# Side-chain swaps in a nanobody against ParE

The target is the plasmid stabilization system protein ParE from Myxococcia.

Target sequence: MIHLELHPGAAQEVDAIIDWYEDQREGLGAEFLAQLRRDLQSITENPRTNPPWPGARTRALDVRRFIMERFPFVLPYVMREDLVVVLAIAHVRRRPGYWLERAKPPRRR

Starting nanobody: QVQLVESGGGSVQAGGSLRLSCAASGQLDSNYTVGWFRQAPGKEREGVAALSIRLGLTYYADSVKGRFTVSLDNAKNTVYLQMNSLKPEDTALYYCAAYNSSTVSISLGLKYDYWGQGTQVTVSA

Here is the predicted structure of the unmutated complex.
């Protein structure tokens, strides 16, 4: 059974992006959220089919990428057993890999 | 602080439908995830479905996918579990549970903070 989490930084980015699109046009943030929901579902259904994120550090961490439909964002994520952790909702114009520290495993308890 | 009360359980023949309700006495803000769990006699409790309020994301165990639907009515502060095409193996005590976190999570394996008392669902062949 595949589970999904958004890293807290990714969750904050979702909120910020929705607010930004609503400022541009009423309802556009809702459209973004609907698309994000579909894309997150697609990741959980086939988490191992998406291509790796290029680069030595990201490949060492086994980071994969999903390109959002319709909106200019990429979703870097990692897998831990049956858990998908989405690291960011990264705008294509931001510096790639700003989210790399989020790929660290959770602290042991 | 959130208190959860399940209702809508009962007896139904195989192929039938039931809708369970999970009414919350406190406010379920966007940071809550609500999960439905069930426990049959002699078995471990298992996760059934979850809903992230922030994203409206839903997640279902493979055994119920396509038959069960989780939803939220914000005005009534109530989460529903619509159960269709019920089977005898769905017979169990059903619980709703909630947790609040800055992390948006649809994980049925996390420790949920608040639990209801449960409502019995019995499906006869």
């Amino acid at each position: 059974m595949i589970h999904l989490e958004l890293h807290p930084g990714a969750a904050q980015e979702v909120d910020a992006i929705i607010d930004w699109y609503e400022d541009q046009r009423e309802g556009l943030g809702a459209e973004f959220l609907a698309q994000l929901r579909r894309d997150l579902q697609s990741i959980t259904e086939n988490p191992r089919t998406n291509p790796p994120w290029p680069g030595a550090r990201t490949r060492a961490l086994d980071v994969r990428r999903f390109i959002m439909e319709r909106f200019p964002f990429v979703l870097p994520y990692v897998m831990r057993e049956d858990l998908v952790v989405v690291l960011a909702i990264a705008h294509v114009r931001r510096r790639p890999g700003y989210w790399l520290e989020r790929a660290k495993p959770p602290r042991r308890r | 602080q959130v208190q959860l009360v399940e209702s809508g359980g009962g007896s139904v023949q195989a192929g039938g439908s039931l809708r369970l309700s999970c009414a919350a006495s406190g406010q379920l803000d966007s940071n809550y995830t609500v999960g439905w769990f069930r426990q049959a006699p002699g078995k471990e409790r298992e996760g059934v479905a979850a809903l992230s309020i922030r994203l409206g994301l839903t997640y279902y165990a493979d055994s119920v996918k396509g038959r069960f639907t989780v939803s939220l009515d914000n005005a009534k502060n109530t989460v529903y579990l619509q159960m269709n095409s019920l089977k005898p193996e769905d017979t169990a005590l059903y619980y709703c549970a909630a947790y609040n976190s800055s992390t948006v999570s649809i994980s049925l394996g996390l420790k949920y903070d608040y639990w209801g008392q449960g409502t019995q669902v019995t499906v006869s062949a």

Every structure and binding verdict here is predicted from a modeled interface, not measured.

## L55M and V104L

The first mutant puts a flexible methionine in CDR2 and a larger leucine in CDR3. The starting nanobody cannot be placed reliably on ParE, so its contacts are unknown. Predicted binding is reduced. The mutant's placement is also uncertain, and the starting sequence remains the working design.

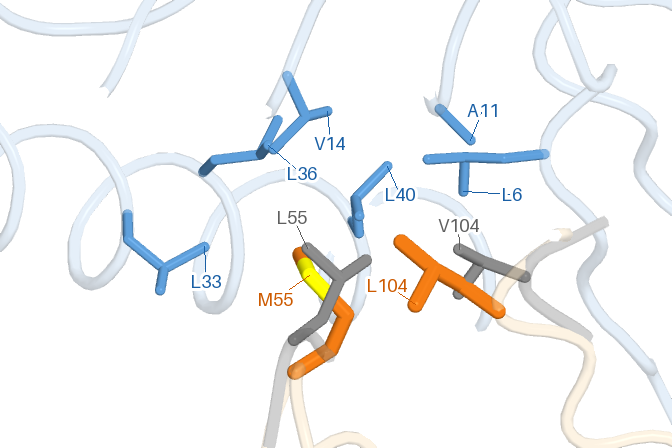
L55M and V104L near ParE L6, A11 and L40, with old side chains gray, new ones orange and target residues blue. In every panel, a dashed line is a polar contact in that particular model; a bond that most other predictions lack is treated as absent in the text.

## Y59H and S107K

A CDR2 tyrosine becomes a smaller histidine, and a CDR3 serine becomes a positively charged lysine. This mutant underperforms in silico. No dependable model of the complex shows why, and both swaps are dropped.

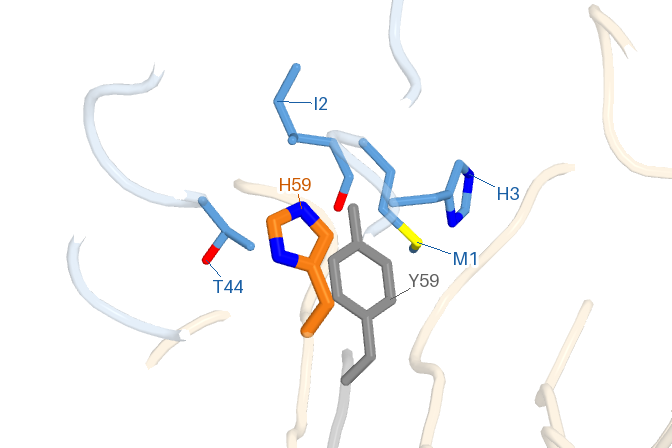
Y59H beside ParE M1, I2, H3 and T44.

## R54F, Y59K, S102E and I106S

In CDR2, a positive charge and an aromatic ring trade places, while CDR3 gains an acid and loses a hydrophobic side chain. The result is a poorer predicted binder. Its position on ParE is unresolved, and the starting sequence stays.

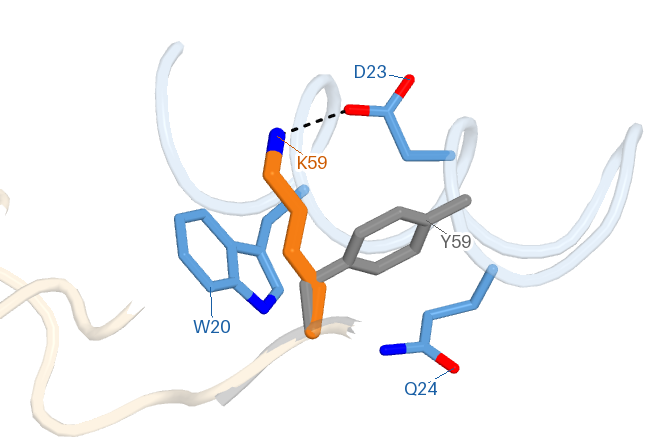
Y59K near ParE W20, D23 and Q24, with the old binder overlaid on the new pose.

## L57F, Y59W, T103F and L110F

These swaps add aromatic bulk to both loops. The mutant comes out behind in the prediction and is discarded. Large rings can bury much surface, but this set yields no well-defined complex.

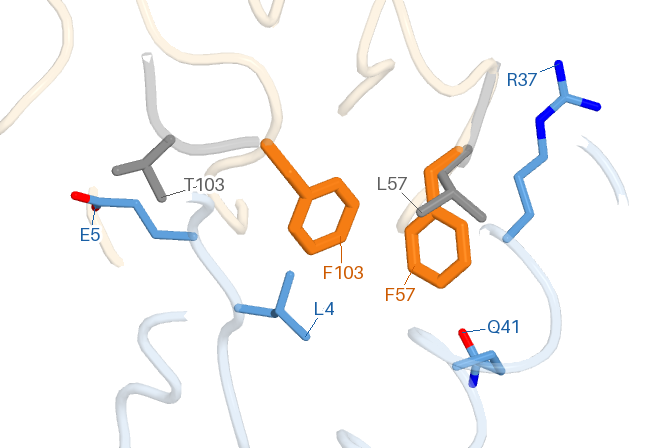
T103F and L57F near ParE L4, E5, R37 and Q41, with the old binder overlaid on the new pose.

## Y59R and V104I

Arginine replaces the CDR2 tyrosine, and a CDR3 valine grows by one carbon. Predicted binding is essentially unchanged. There are still no trustworthy contacts to interpret, and neither swap is kept.

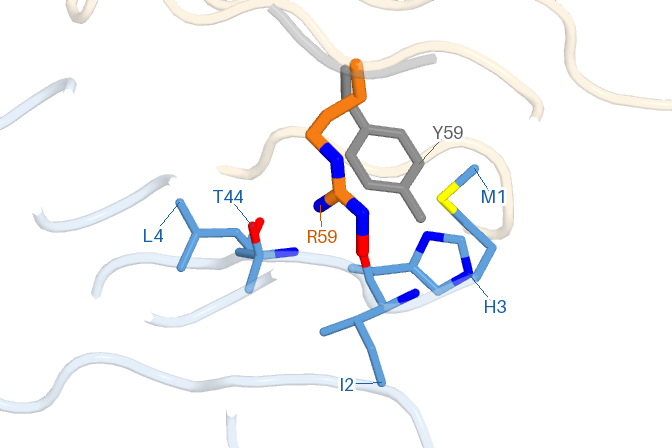
Y59R beside ParE M1, H3, L4 and T44.

## R54K and T103S

Both swaps are conservative: position 54 in CDR2 keeps its charge, and position 103 in CDR3 keeps its hydroxyl but sheds a methyl group. The mutant outperforms the starting nanobody in silico and becomes the working design.

A credible complex now appears. Binder K54 rests against A11 on a ParE helix and forms a salt bridge with target D15. Binder S103 nestles against target E5 and P8, hydrogen bonding to E5 and the backbone of L6. Losing the methyl may let the hydroxyl fit closely against this strand, though neither swap is tested alone.

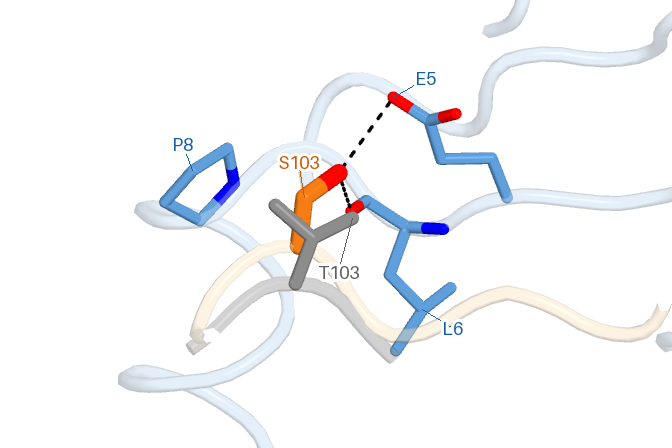
T103S beside ParE E5, L6 and P8.

## S102I and S107L

Two CDR3 serines turn hydrophobic. S102 only grazes target P8 and A11, while S107 lies against target H3 and hydrogen bonds to it. Predicted binding is sharply reduced, and the swaps are dropped. The complex is no longer well defined. Leucine's side chain cannot hydrogen bond, and the extra bulk at either site may crowd the interface.

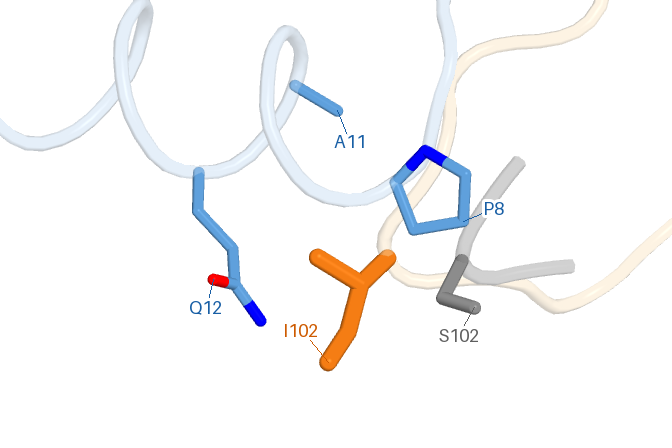
S102I near ParE P8, A11 and Q12.

## L55F and Y59W

This mutant enlarges two CDR2 residues. L55 sits against target L6 and L40, with a backbone hydrogen bond to R37, and Y59 contacts target M1 and H3. It is a far poorer predicted binder and is set aside. No reliable placement survives, perhaps because one or both rings exceed the available room.

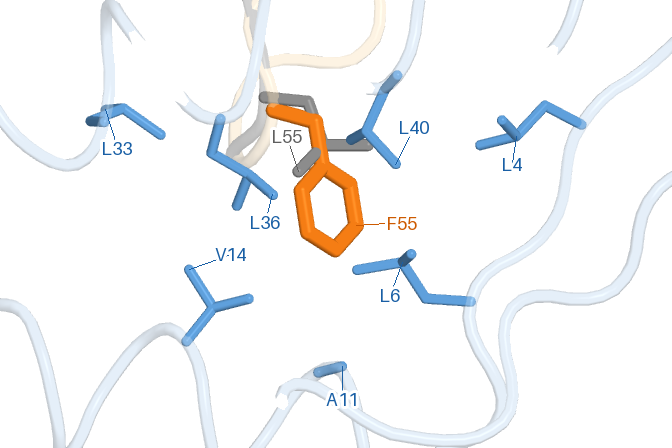
L55F among ParE L6, L33, L36 and L40, with the mutant overlaid on the earlier pose.

## K54F, Y59L, S103R and S107E

Binder K54 pairs with target D15, and Y59 touches target M1 and H3. The two serines hydrogen bond along the target strand, at H3, E5 and L6. With all four replaced, the mutant falls far behind in the prediction and is not kept. Its binding mode is uncertain. The missing charge at 54 and a long arginine in the snug 103 site are plausible causes.

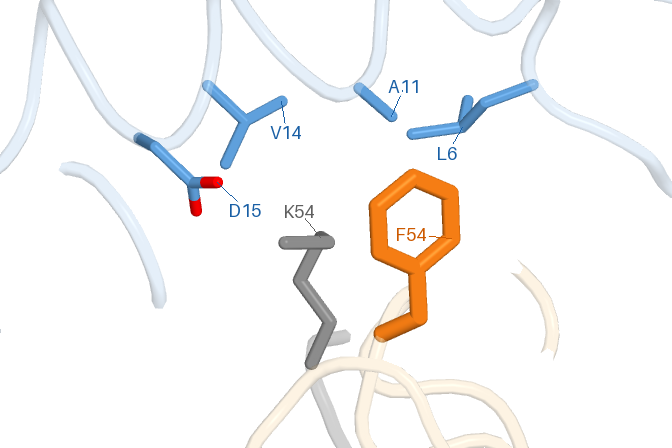
K54F near ParE A11, V14 and D15, with the mutant overlaid on the earlier pose.

## L55I, S102A, I106L and S107N

Before these swaps, binder L55 contacts target L6 and L40, and S102 brushes target P8 and A11. Binder I106 pairs backbone to backbone with target L4, and S107 hydrogen bonds to target H3. Predicted binding holds about level, so the working design stays.

I55 now meets target L6 and L33, and binder L57 gains target L4. A102 remains peripheral, L106 keeps the backbone bond, and N107 touches H3 without a hydrogen bond. Modest changes in shape seem tolerated here, at least together.

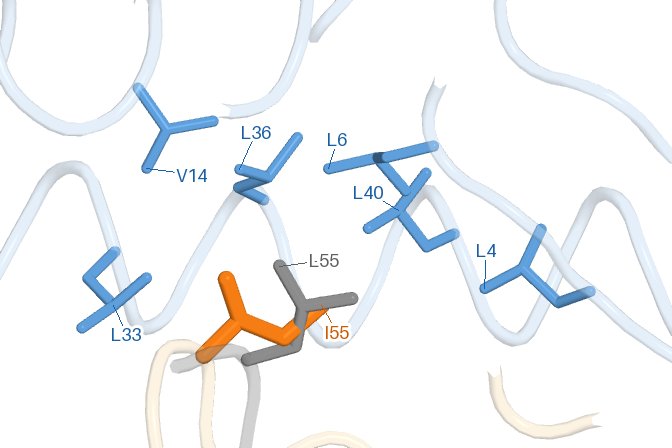
L55I among ParE L4, L6, L33 and L40.

## L55Q, G56W, L57Q and S103V

Binder L55 and L57 together cover target L6, R37, L40 and Q41, while G56 skims R37. Binder S103 hydrogen bonds to the target strand. The mutant is predicted to bind much worse and is discarded. It has no dependable placement. Likely liabilities include polar amides facing target leucines and the missing hydroxyl at 103, though the bulky tryptophan could also matter.

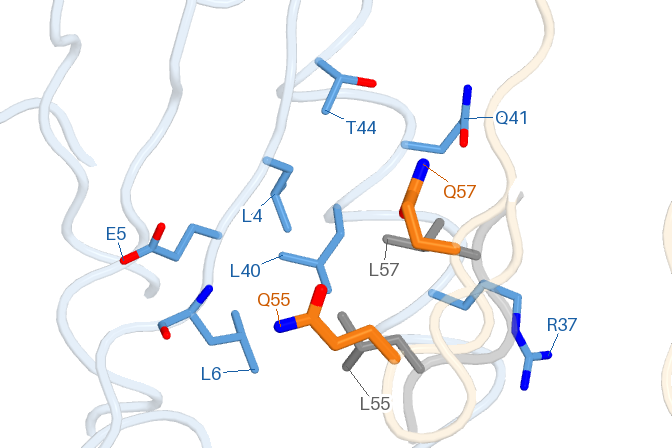
L55Q and L57Q near ParE L6, R37, L40 and Q41, with the mutant overlaid on the earlier pose.

## G56R and T58A

These CDR2 residues make only glancing contact with a ParE helix, G56 at target R37 and T58 at target Q41. Predicted binding is greatly improved, and both swaps enter the working design.

R56 now lies against target R37, while A58 has no persistent partner. Despite their like charges, arginines can stack their flat ends or align their aliphatic stems. That added contact may explain the gain, but an effect of A58 on loop shape cannot be excluded.

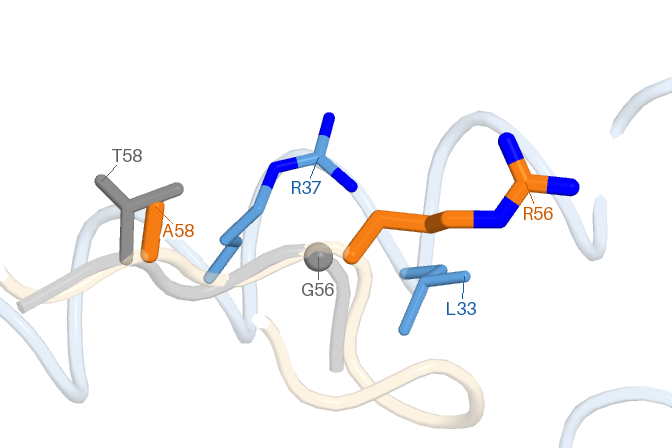
G56R and T58A with ParE L33 and R37.

## S102D and S105R

In the working design, CDR3 residue S102 now rests on target P8, and S105 lightly touches target L4 and E5. Giving them opposite charges leaves predicted binding about the same, and the mutant is not adopted. D102 keeps the P8 contact, and R105 forms a salt bridge with target E5. The cost of stripping water from the charges may cancel their attraction.

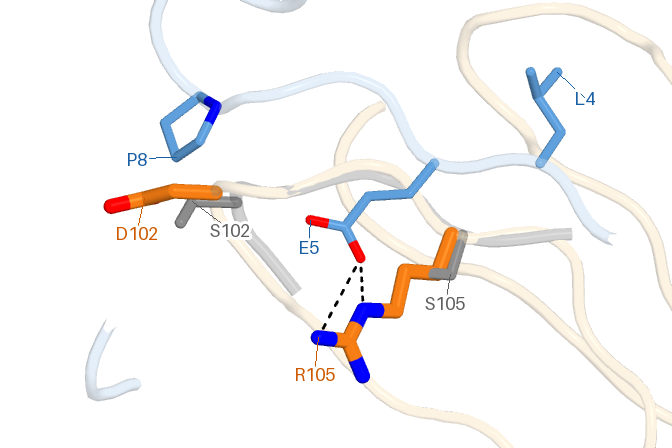
S105R and S102D beside ParE L4, E5 and P8.

## I53V, S102D, S105R and K111D

The same two swaps return alongside changes at I53 in CDR2 and K111 in CDR3, neither of which has a lasting target contact. This mutant comes out far ahead in the prediction, and all four swaps are carried forward.

D111 forms a salt bridge with target R109, which lysine would tend to repel. D102 and R105 touch target P8 and E5, this time without the E5 salt bridge. Binder Y59 shifts from target M1 to L4 and T44, hydrogen bonding to T44. Since the earlier pair was neutral, the charge reversal is the likeliest contributor, although V53 could act indirectly without touching ParE.

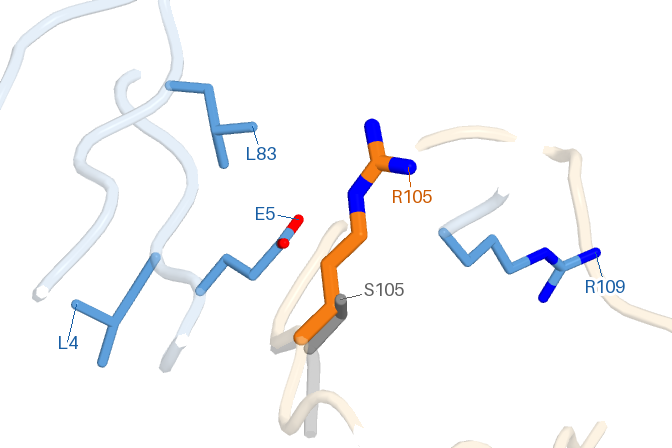
S105R with ParE L4, E5, L83 and R109.

## L108F and Y112F

In CDR3, L108 contacts target M1, while Y112 has no stable partner on ParE. The double phenylalanine mutant underperforms in silico and is dropped. F108 still meets M1, and F112 stays off the target. Binder Y59 gains target H3, but S103 fits less closely against target E5. These small shifts do not clearly explain the loss.

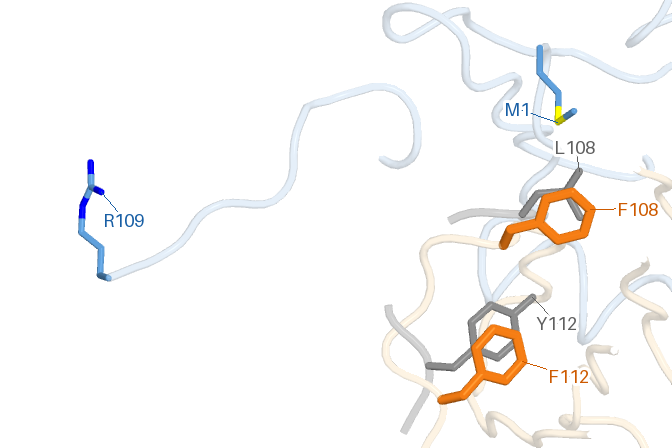
L108F and Y112F with ParE M1 and R109.

## G109N and Y112F

Y112F now accompanies a swap at binder G109, which grazes target H3. Predicted binding is reduced, so the working design stands.

N109 also only grazes H3. Binder L57 loses target L40 and Q41, and Y59 moves from target L4 toward M1 and H3. Glycine's flexibility or the tyrosine hydroxyl may support the loop's shape. Y112F is common to this mutant and the previous one, but is not isolated in either.

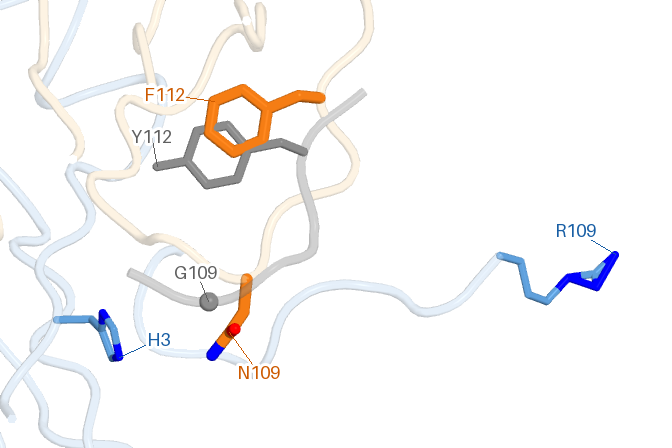
G109N and Y112F with ParE H3 and R109.

## R56I, Y99T, S101G and Y112I

Binder R56 lies along target R37. In CDR3, Y99 just reaches target R109, and S101 and Y112 make no sustained contact. The mutant is a much poorer predicted binder and is not retained. Its placement becomes unreliable, possibly because the arginine contact is lost or because removing two rings and adding a glycine loosens CDR3.

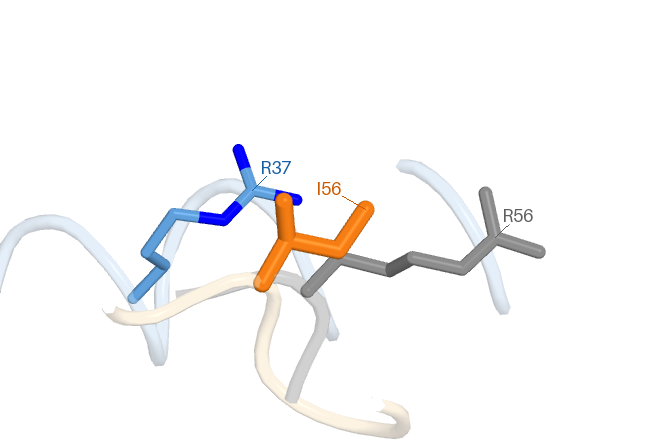
R56I beside ParE R37.

## Y59F, S103N, I106L and D113N

All four binder residues make polar contacts: Y59 with target T44, S103 with target E5 and L6, I106 through its backbone with target L4, and D113 in a salt bridge with target R109. Predicted binding drops steeply, and the swaps are discarded.

F59 still touches T44 but cannot hydrogen bond to it. N103 keeps E5 but loses the L6 backbone bond, N113 lets go of R109, and binder L57 loses target Q41. L106 preserves its backbone pairing, so the lost polar links are the more likely cause.

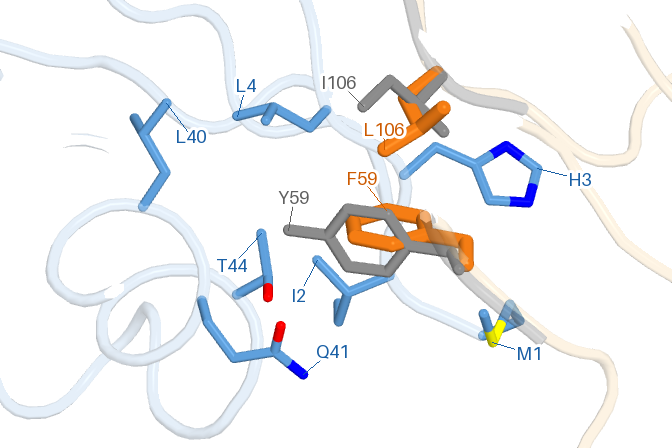
Y59F and I106L near ParE H3, L4, Q41 and T44.

## K54R, A58H, Y59H and D113Q

Binder K54 contacts target A11, V14 and D15, while A58 has no steady partner. Y59 bonds to target T44, and D113 pairs with target R109. The mutant trails far behind in the prediction, leaving the working design in place.

R54 keeps the D15 salt bridge but loses V14, and H58 only skims target Q41. H59 leaves target L4 and T44 for M1 and the I2 backbone. Q113 no longer holds R109, and binder L55 loses target L40. As in the previous mutant, the T44 bond and an R109 salt bridge vanish together, suggesting that at least one matters.

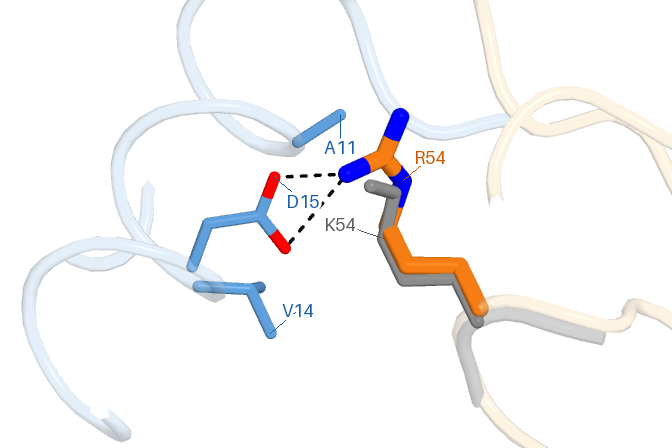
K54R beside ParE A11, V14 and D15.

## What ParE asks of a binder

The best design carries I53V, R54K, G56R, T58A, S102D, T103S, S105R and K111D. It is predicted to bind far better than the starting nanobody, with a confidently modeled interface.

Final sequence: QVQLVESGGGSVQAGGSLRLSCAASGQLDSNYTVGWFRQAPGKEREGVAALSVKLRLAYYADSVKGRFTVSLDNAKNTVYLQMNSLKPEDTALYYCAAYNSDSVRISLGLDYDYWGQGTQVTVSA

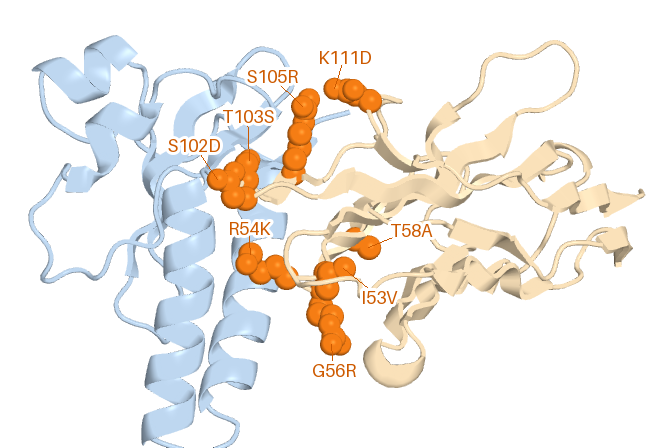
The final complex, with ParE pale blue, the nanobody pale orange and side chains that differ from the start as orange spheres.

In CDR2, the predictions favor side chains that match ParE's helices. Lysine at 54 pairs with target D15 while covering A11 and V14. Medium-sized aliphatic residues at 55 and 57 suit the patch around target L6 and L40. Arginine at 56, alongside a small residue at 58, lies against target R37, and tyrosine at 59 offers a ring to target L4 and a hydroxyl to T44.

In CDR3, they favor a backbone that pairs with ParE's strand, binder 104 with target L6 and binder 106 with target L4. A small hydroxyl side chain at 103 bonds to the same strand, and acids at 111 and 113 meet target R109. Binder positions 102, 105, 107 and 108 add contacts with target P8, E5, H3 and M1, and the first three accept some variation.

The predictions disfavor combinations that put aromatic or polar residues at 55 and 57, enlarge 103, remove the hydroxyl at 59 or 112, or neutralize 113. Because these swaps come in groups, each warning is an inference about a likely contributor.